# Side-chain swaps in an antibody Fv facing the bacterial toxin RelE

## A site crowded with lysines

The target is RelE, the toxin of a bacterial toxin–antitoxin pair. The surface addressed here is mostly helical and rich in lysine, with a few acidic residues and small greasy patches between the charges. A binder must pair with the positive charges, avoid clashing with the negative ones, and still find enough nonpolar surface to cover. All structures and all binding outcomes below are computed; none is measured.

Target sequence: MHRLLFTTQAKKDYEALHGKLKAQVDKGLERICKNPHVGKPLGGELKGSRSERVSSFRIIYRIYEKTVEVLVLVIEHRKSVYGGH

Starting antibody, heavy chain (HC) and light chain (LC): VH: EVQLQESGPSLVKPSQTLSLTCSVTGDSLTEFEWSWIRKFPGNKLEYMGYISLLGGTNYHPSLKSRISITRDTSKNQYYLQLNSVTTEDTATYYCASLNGEVWGAGTTVTVSS VL: DIVLTQSPATLSVTPGDSVSLSCRASQSVDDYLHWYQQKSHESPRLLIKYASERMSGIPSRFSGSGSGTDFTLSINSVETEDFGMYFCQQLADDPATFGGGTKLEIK

A model of the two together, with the target as the first chain:
Amino acid sequence: MHRLLFTTQAKKDYEALHGKLKAQVDKGLERICKNPHVGKPLGGELKGSRSERVSSFRIIYRIYEKTVEVLVLVIEHRKSVYGGH
Amino acid sequence: EVQLQESGPSLVKPSQTLSLTCSVTGDSLTEFEWSWIRKFPGNKLEYMGYISLLGGTNYHPSLKSRISITRDTSKNQYYLQLNSVTTEDTATYYCASLNGEVWGAGTTVTVSS
Amino acid sequence: DIVLTQSPATLSVTPGDSVSLSCRASQSVDDYLHWYQQKSHESPRLLIKYASERMSGIPSRFSGSGSGTDFTLSINSVETEDFGMYFCQQLADDPATFGGGTKLEIK
Repeated sequence: MHRLLFTTQAKKDYEALHGKLKAQVDKGLERICKNPHVGKPLGGELKGSRSERVSSFRIIYRIYEKTVEVLVLVIEHRKSVYGGH
Repeated sequence: EVQLQESGPSLVKPSQTLSLTCSVTGDSLTEFEWSWIRKFPGNKLEYMGYISLLGGTNYHPSLKSRISITRDTSKNQYYLQLNSVTTEDTATYYCASLNGEVWGAGTTVTVSS
Repeated sequence: DIVLTQSPATLSVTPGDSVSLSCRASQSVDDYLHWYQQKSHESPRLLIKYASERMSGIPSRFSGSGSGTDFTLSINSVETEDFGMYFCQQLADDPATFGGGTKLEIK
């Protein structure tokens, strides 16, 4: 299993979670640590990062294979408005 | 390997403040969430509260008026303070990781005159 | 608070027997329920997380099942080292709570 690390922003995001939302994210983090390649690779400015969806949240993270670590960058509630209003 | 060790007094008088220290080795306090749990005579477990990655706290509502969990990241220690103790606070106190995977050995605290 | 009710309070068995321990939640905890063992003079030990995921190093005679409000810890062919207290814990809602425990003792 990979060791879990958090950026300062990810720590803030994680601390805001409570109840079942926190429990759901905790399970998602465990899935990532068991198999870091479960998340979808991201492109653009986030190239080298992956996204794992958990309920209405997504976990953005990077894999460091040499040190066997996962660095969580952000945990965000993702609702996007595409196109017009 | 993460290790936790409780330290503090084994005897506290009623109405005083119980103060315990948990020393953490093998991981940084700021990379995980750390809890205090106690076991009463009669084998009942109570989850007292925890301190989060950024030092925020979450307390059991029944203890909220008397409990404080703090930390010193430079010493890699976190602390329990329980104010205004009574004989009903006599228990074995454990520090543990919030996910329950790592526990200290426990320290027995008796509240008695 | 979510109340966890464990039954029976005590199970008296002979080594080699198979047993089931019950944990019932006052409201749904989905599968956010963990099982601990605590032997005399030891700290609690996490056996099963998320209702059914056995921790590394836990013998395969231990298994967990259930979701929602009804959960079972099963021990197939109890060994002498298994006697002690068993607790369930929920992490679905704050505050986290423990059940009252089941004592597994030799008959």

Numbering runs sequentially along each chain, not by an antibody scheme. Residues labelled HC or LC belong to the binder; the others belong to the target.

In the starting model, HC Asp27, Glu31 and Glu33 form salt bridges with Arg3, Lys11 and Lys22. HC Leu53 and Leu54 cover the helix around Lys11, Tyr14 and Glu15. On the light chain, Asp30 pairs with Lys20, Asp31 with Lys27, Lys49 with Glu30, and Glu53 with Lys34, while Tyr32 and Tyr50 lie over Lys27. This design is the first baseline.

## HC CDR2 on the helix, with LC partners

The first mutant, with asparagine in place of HC Gly55, threonine in place of LC Ser28 and tyrosine in place of LC Asp30, is predicted to be strongly affinity-lowering, and the baseline stays. HC Gly55 only grazes Glu15, whereas LC Ser28 holds Lys20 through its backbone and LC Asp30 through a salt bridge. Tyrosine cannot supply that negative charge, a likely part of the loss. The mutant's own pose is too uncertain to read.

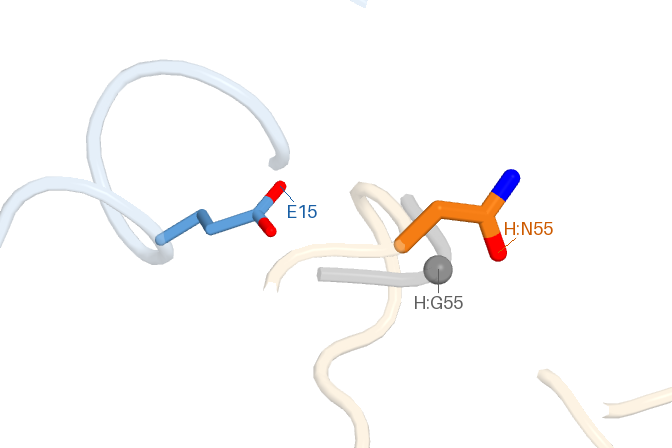
Close-up of asparagine in place of HC Gly55, laid onto the earlier design's pose near target Glu15, with the old side chain gray, the new one orange and the target blue. Throughout, dashed lines are the polar contacts of just the one model drawn; the text goes by what most predictions agree on, which may be fewer bonds.

The predicted effect on affinity of arginine in place of HC Leu54 with isoleucine in place of LC Tyr50 is strongly detrimental; the baseline is unchanged. HC Leu54 rests on Lys11, Lys12 and Glu15, and LC Tyr50 on Lys27 and Glu30. Arginine probably suffers from bringing positive charge towards two lysines. No trustworthy new contacts emerge.

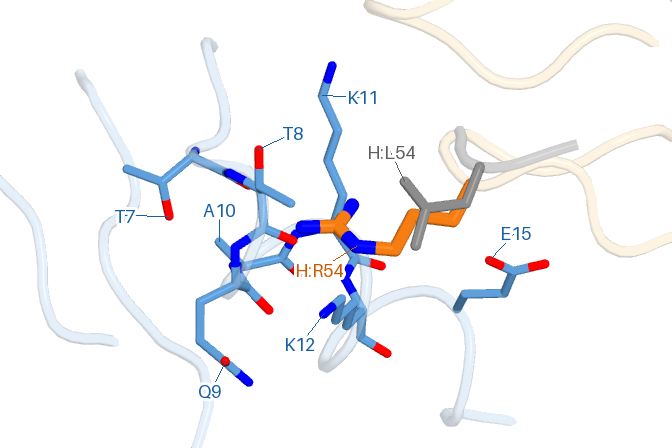
Close-up of arginine in place of HC Leu54, laid onto the earlier design's pose, with target Lys11, Lys12 and Glu15 among the residues drawn.

Bottom line on tyrosine in place of HC Leu53 and phenylalanine in place of LC Tyr50: much poorer predicted binding, with the baseline kept. HC Leu53 sits against Phe6, Lys11 and Tyr14. Tyrosine is bulkier and may not fit the space leucine fills, but the model does not settle on a pose, and the two swaps cannot be separated.

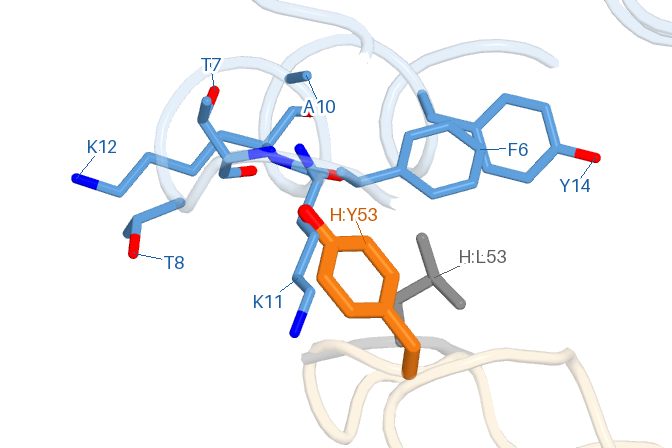
Close-up of tyrosine in place of HC Leu53, laid onto the earlier design's pose, with target Phe6, Lys11 and Tyr14 among the residues drawn.

The mutant with isoleucine in place of HC Leu53 and asparagine in place of LC Asp94 is predicted to be strongly affinity-lowering and is set aside. Isoleucine matches leucine in size but branches differently, which may disturb the packing on Phe6, Lys11 and Tyr14. LC Asp94 makes only slight contact with His18 and Gly19. The new arrangement remains unresolved.

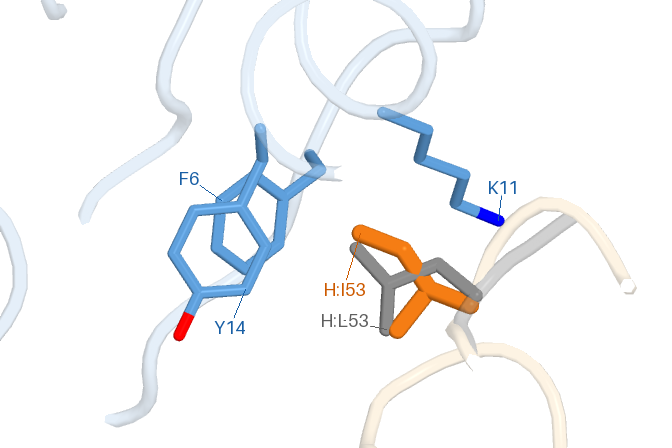
Close-up of isoleucine in place of HC Leu53, laid onto the earlier design's pose beside target Phe6, Lys11 and Tyr14.

## LC charges around Lys27 and Glu30

For glutamine in place of LC Asp31 and glutamine in place of LC Tyr50, the predicted effect on affinity is strongly detrimental, and the baseline holds. Both positions meet Lys27, Asp31 through a salt bridge and Tyr50 through packing. Glutamine is neutral and not aromatic, so it likely replaces neither contribution, though the mutant's pose is unclear.

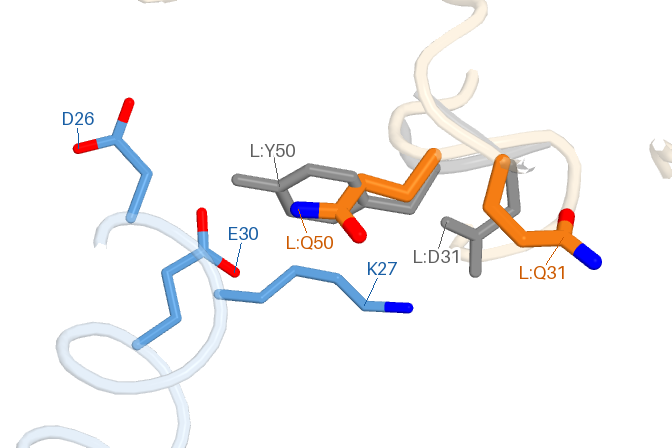
Close-up of glutamine in place of LC Tyr50 and of LC Asp31, laid onto the earlier design's pose near target Asp26, Lys27 and Glu30.

Bottom line on asparagine in place of HC Leu98 and serine in place of LC Lys49: much poorer predicted binding; the baseline remains. HC Leu98 touches Lys22 only lightly, while LC Lys49 packs on Glu30 and forms a salt bridge with it. Serine carries no charge, so losing that pair is the likelier cost. No dependable pose replaces the old one.

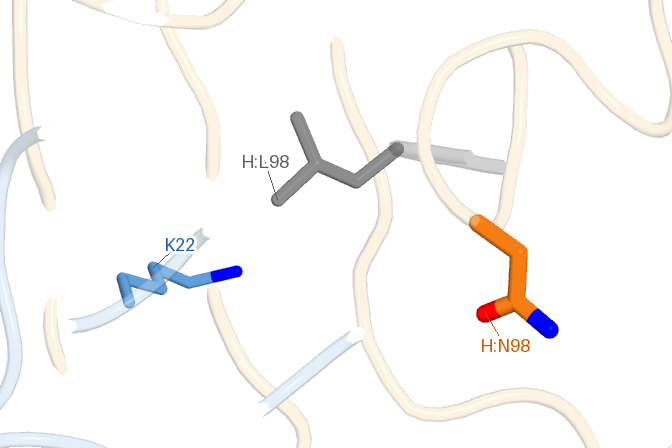
Close-up of asparagine in place of HC Leu98, laid onto the earlier design's pose near target Lys22.

## The first loops of both chains

The mutant with asparagine in place of HC Glu31 and phenylalanine in place of LC Tyr32 is predicted to be affinity-enhancing and becomes the new baseline. HC Glu31 gives up its salt bridge with Lys11 and its side-chain hydrogen bond to the backbone of Phe6; Asn31 merely brushes Arg3 and Leu5. LC Phe32 keeps Ala23, Gln24 and Lys27 and adds Lys20, which LC Asp30 now also packs against. This wider light-chain contact may outweigh the heavy-chain loss, but the swaps are not tested apart.

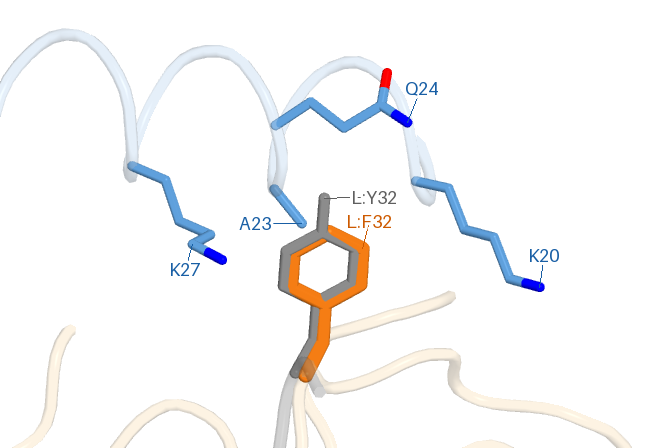
Close-up of phenylalanine in place of LC Tyr32 beside target Lys20, Ala23, Gln24 and Lys27.

Phenylalanine in place of HC Tyr50, aspartate in place of HC Gly56 and tryptophan in place of LC Asp93 together have a strongly detrimental predicted effect on affinity, so the baseline stands. HC Gly56 offers a backbone hydrogen bond to Glu15; HC Tyr50 and LC Asp93 contribute only faint contacts, to Lys22 and Gly19. Aspartate probably repels Glu15. The resulting pose cannot be read reliably.

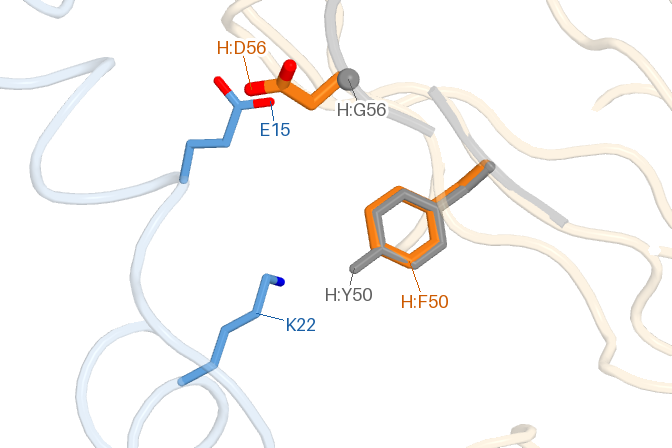
Close-up of aspartate in place of HC Gly56 and phenylalanine in place of HC Tyr50, laid onto the earlier design's pose near target Glu15 and Lys22.

Bottom line on phenylalanine in place of HC Thr30 and alanine in place of LC Ser28: much poorer predicted binding, and no change of baseline. Both original residues use their backbones, HC Thr30 to bond Lys11 and LC Ser28 to bond Lys20. A bulky phenylalanine may shift its loop and disturb such a bond, although the model gives no clear view of this.

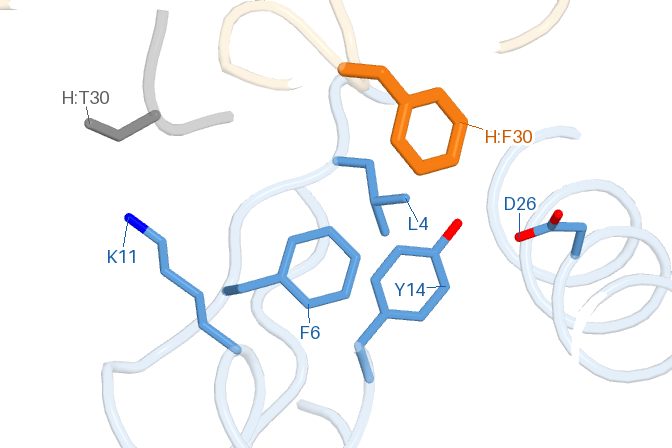
Close-up of phenylalanine in place of HC Thr30, laid onto the earlier design's pose, with target Phe6, Lys11 and Tyr14 among the residues drawn.

## HC hydrophobics and the Glu33–Lys22 pair

The mutant with isoleucine in place of HC Leu53 and tyrosine in place of HC Leu54 is predicted to be strongly affinity-lowering; the baseline is retained. Here the pose is readable. Ile53 keeps Phe6, Lys11 and Tyr14, but Tyr54 covers Lys11 and Glu15 without Lys12, and HC Thr30 loses its backbone bond to Lys11. These losses point the right way but seem small for so large a drop.

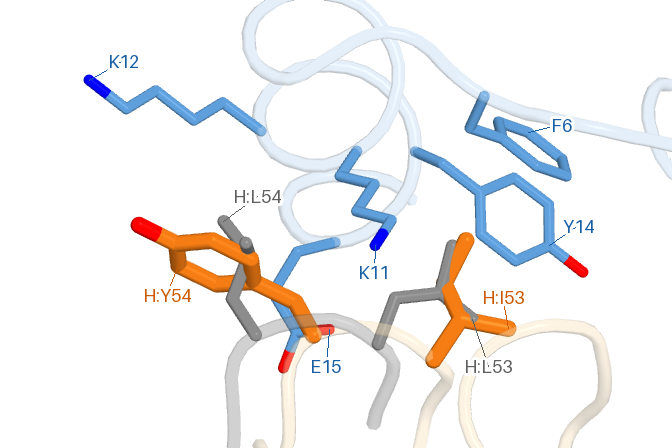
Close-up of isoleucine in place of HC Leu53 and tyrosine in place of HC Leu54 near target Phe6, Lys11, Lys12, Tyr14 and Glu15.

With phenylalanine in place of HC Glu33 and leucine in place of LC Ala92, the predicted effect on affinity is strongly detrimental, and the baseline persists. HC Glu33 pairs with Lys22 and also hydrogen-bonds and packs against Tyr14; LC Ala92 packs on Lys20 and bonds it backbone to backbone. Phenylalanine cannot replace the charge facing Lys22, a probable cost. The new contacts stay undefined.

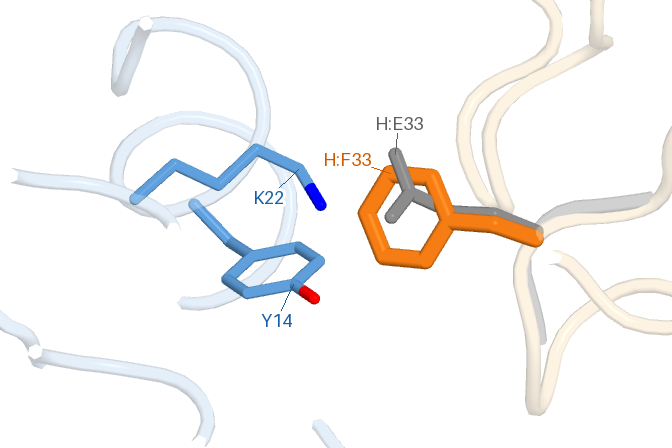
Close-up of phenylalanine in place of HC Glu33, laid onto the earlier design's pose near target Tyr14 and Lys22.

## LC CDR3 beside Lys20

Bottom line on tyrosine in place of LC Phe32 and proline in place of LC Ala92: poorer predicted binding, so the baseline is kept. Tyr32 retains Ala23 and Lys27 but drops Lys20 and Gln24. Pro92 loses the backbone bond to Lys20 and leaves only weak contacts, perhaps because proline restricts the backbone. A new backbone bond from HC Leu54 to Glu15 does not compensate.

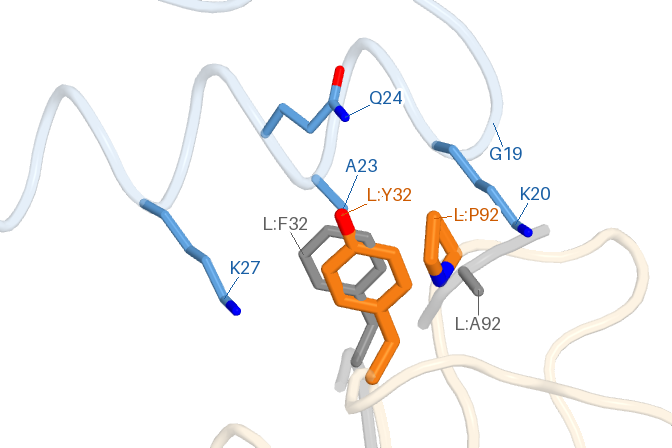
Close-up of tyrosine in place of LC Phe32 and proline in place of LC Ala92 near target Gly19, Lys20, Ala23, Gln24 and Lys27.

The mutant with valine in place of LC Ala92 and proline in place of LC Ala96 is predicted to be affinity-enhancing and is the baseline from here on. Val92 preserves both the packing and the backbone bond at Lys20, and position 96 has no steady target contact before or after. Meanwhile LC Ser28 loses its backbone bond to Lys20, and LC Asp30 its packing there. The contacts therefore do not explain the gain.

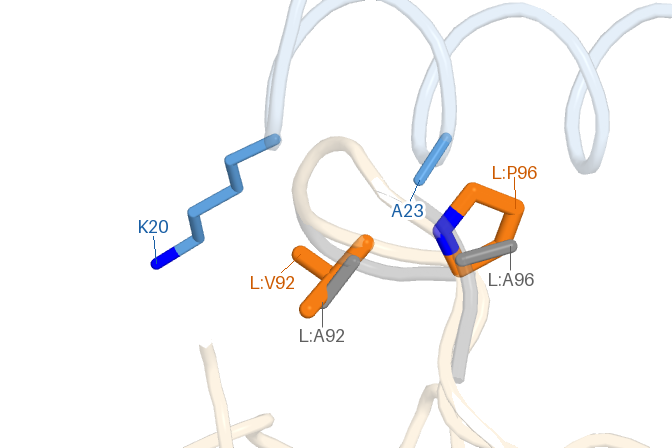
Close-up of valine in place of LC Ala92 and proline in place of LC Ala96 near target Lys20 and Ala23.

## HC CDR2 and CDR3 between Lys11, Glu15 and Lys22

Lysine in place of HC Leu54, glutamate in place of HC Leu98 and isoleucine in place of LC Asp31 have a strongly detrimental predicted effect on affinity, leaving the baseline as it was. Lysine at HC 54 would face Lys11 and Lys12, and isoleucine cannot maintain the LC Asp31 salt bridge with Lys27. Unfavorable charge is thus the likely theme, though no firm pose confirms it.

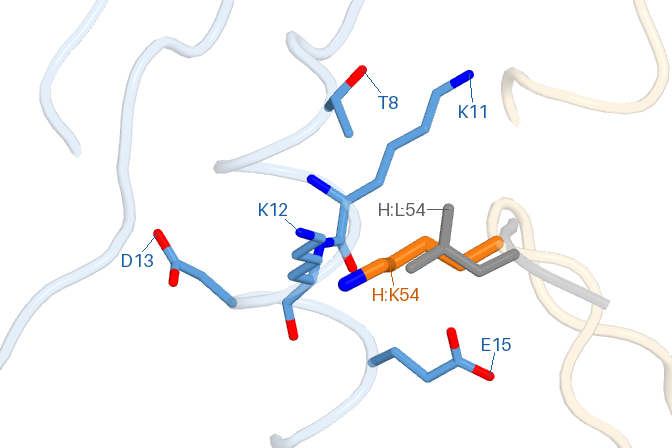
Close-up of lysine in place of HC Leu54, laid onto the earlier design's pose, with target Lys11, Lys12 and Glu15 among the residues drawn.

Bottom line on valine in place of HC Leu53 and lysine in place of LC Tyr50: much poorer predicted binding; the baseline does not move. Valine is smaller than leucine and probably covers Phe6, Lys11 and Tyr14 less well. LC Tyr50, which packs on Lys27 and Glu30 and hydrogen-bonds to Glu30, is lost at the same time, and the mutant's placement is unsettled.

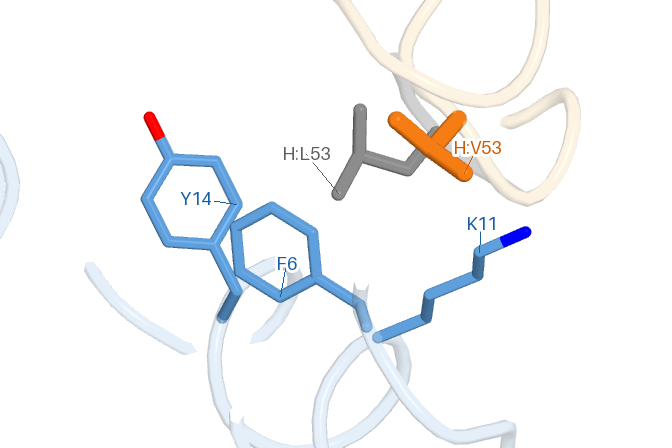
Close-up of valine in place of HC Leu53, laid onto the earlier design's pose near target Phe6, Lys11 and Tyr14.

The mutant with glycine in place of HC Ser52, glutamine in place of HC Leu54 and tyrosine in place of HC Leu98 is predicted to be affinity-enhancing and takes over as baseline. Gly52 surrenders a hydrogen bond to Glu15, but Gln54 keeps leucine's packing and adds a backbone bond to Glu15, as does HC Leu53. Tyr98 now packs on Lys22, where leucine made slight contact. LC Tyr50 loses its contacts with Glu30. The larger, aromatic Tyr98 may help, but the three swaps share the credit.

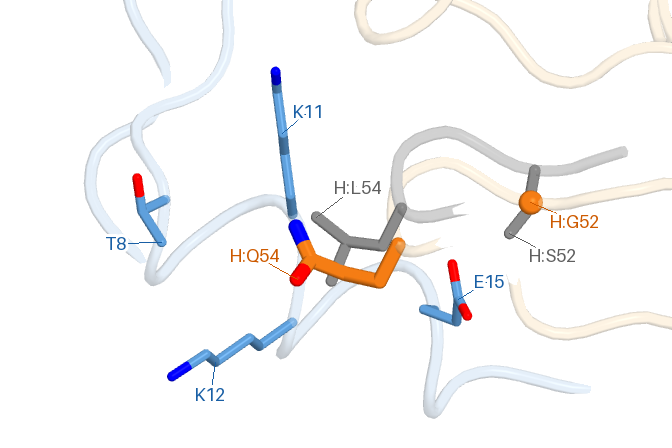
Close-up of glutamine in place of HC Leu54 and glycine in place of HC Ser52 near target Thr8, Lys11, Lys12 and Glu15.

For lysine in place of HC Gly56 and valine in place of LC Pro95, the predicted effect on affinity is about nil, and the baseline is not replaced. Lys56 keeps the backbone bond to Glu15 and packs on it as well, while LC position 95 has no steady target contact with either residue. The extra packing, though compatible in charge, evidently adds little.

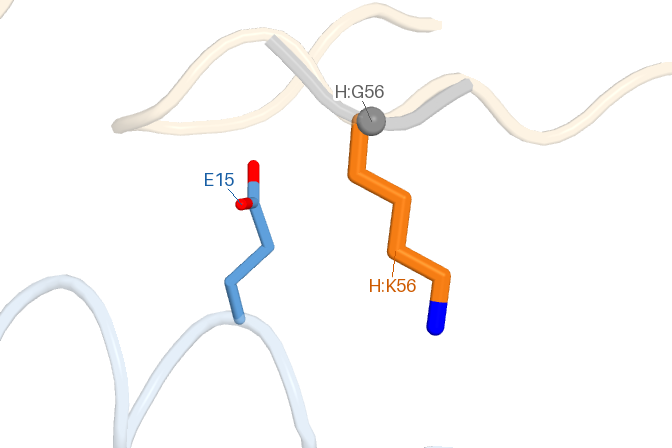
Close-up of lysine in place of HC Gly56 near target Glu15.

## The final complex

The overall best is the baseline carrying HC Asn31, Gly52, Gln54 and Tyr98 with LC Phe32, Val92 and Pro96. Its predicted binding is far better than that of the starting design.

Final antibody, heavy and light chains: VH: EVQLQESGPSLVKPSQTLSLTCSVTGDSLTNFEWSWIRKFPGNKLEYMGYIGLQGGTNYHPSLKSRISITRDTSKNQYYLQLNSVTTEDTATYYCASYNGEVWGAGTTVTVSS VL: DIVLTQSPATLSVTPGDSVSLSCRASQSVDDFLHWYQQKSHESPRLLIKYASERMSGIPSRFSGSGSGTDFTLSINSVETEDFGMYFCQQLVDDPPTFGGGTKLEIK

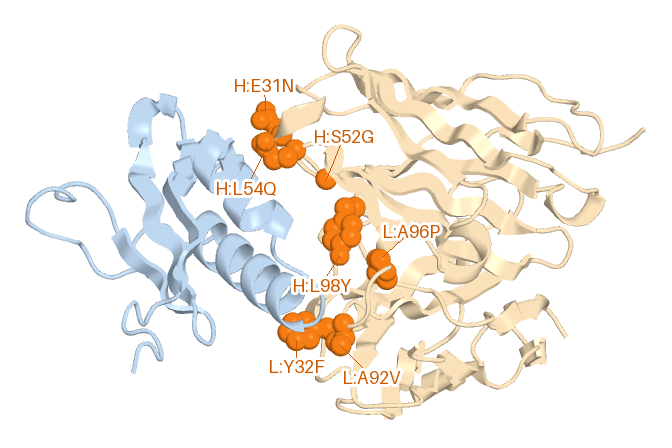
The whole final complex, with the target pale blue, the binder pale orange and the side chains that differ from the start shown as orange spheres.

## What this target wants from a binder

The predictions favor acidic side chains opposite the lysines: HC Glu33 for Lys22, LC Asp30 for Lys20 and LC Asp31 for Lys27. HC Asp27 with Arg3 and LC Glu53 with Lys34 follow the same logic but are never varied. LC Lys49 answers Glu30 with the opposite charge. Not every salt bridge proves essential, since HC Glu31 is lost in a mutant that improves.

Between these charges, HC position 53 favors leucine: tyrosine, isoleucine and valine all appear only in much weaker mutants. HC 54 accepts neutral, polar glutamine, while arginine, lysine and tyrosine fare badly there. LC 50 favors tyrosine over every replacement tried, and LC 32 seems to prefer phenylalanine. Valine suits LC 92, where leucine and proline accompany losses; tyrosine looks suitable at HC 98.

The things to avoid are added positive charge near Lys11 and Lys12, added negative charge near Glu15, and bulk in the tight loop at HC 30. Because every mutant combines swaps, these preferences are inferences about positions, not isolated effects.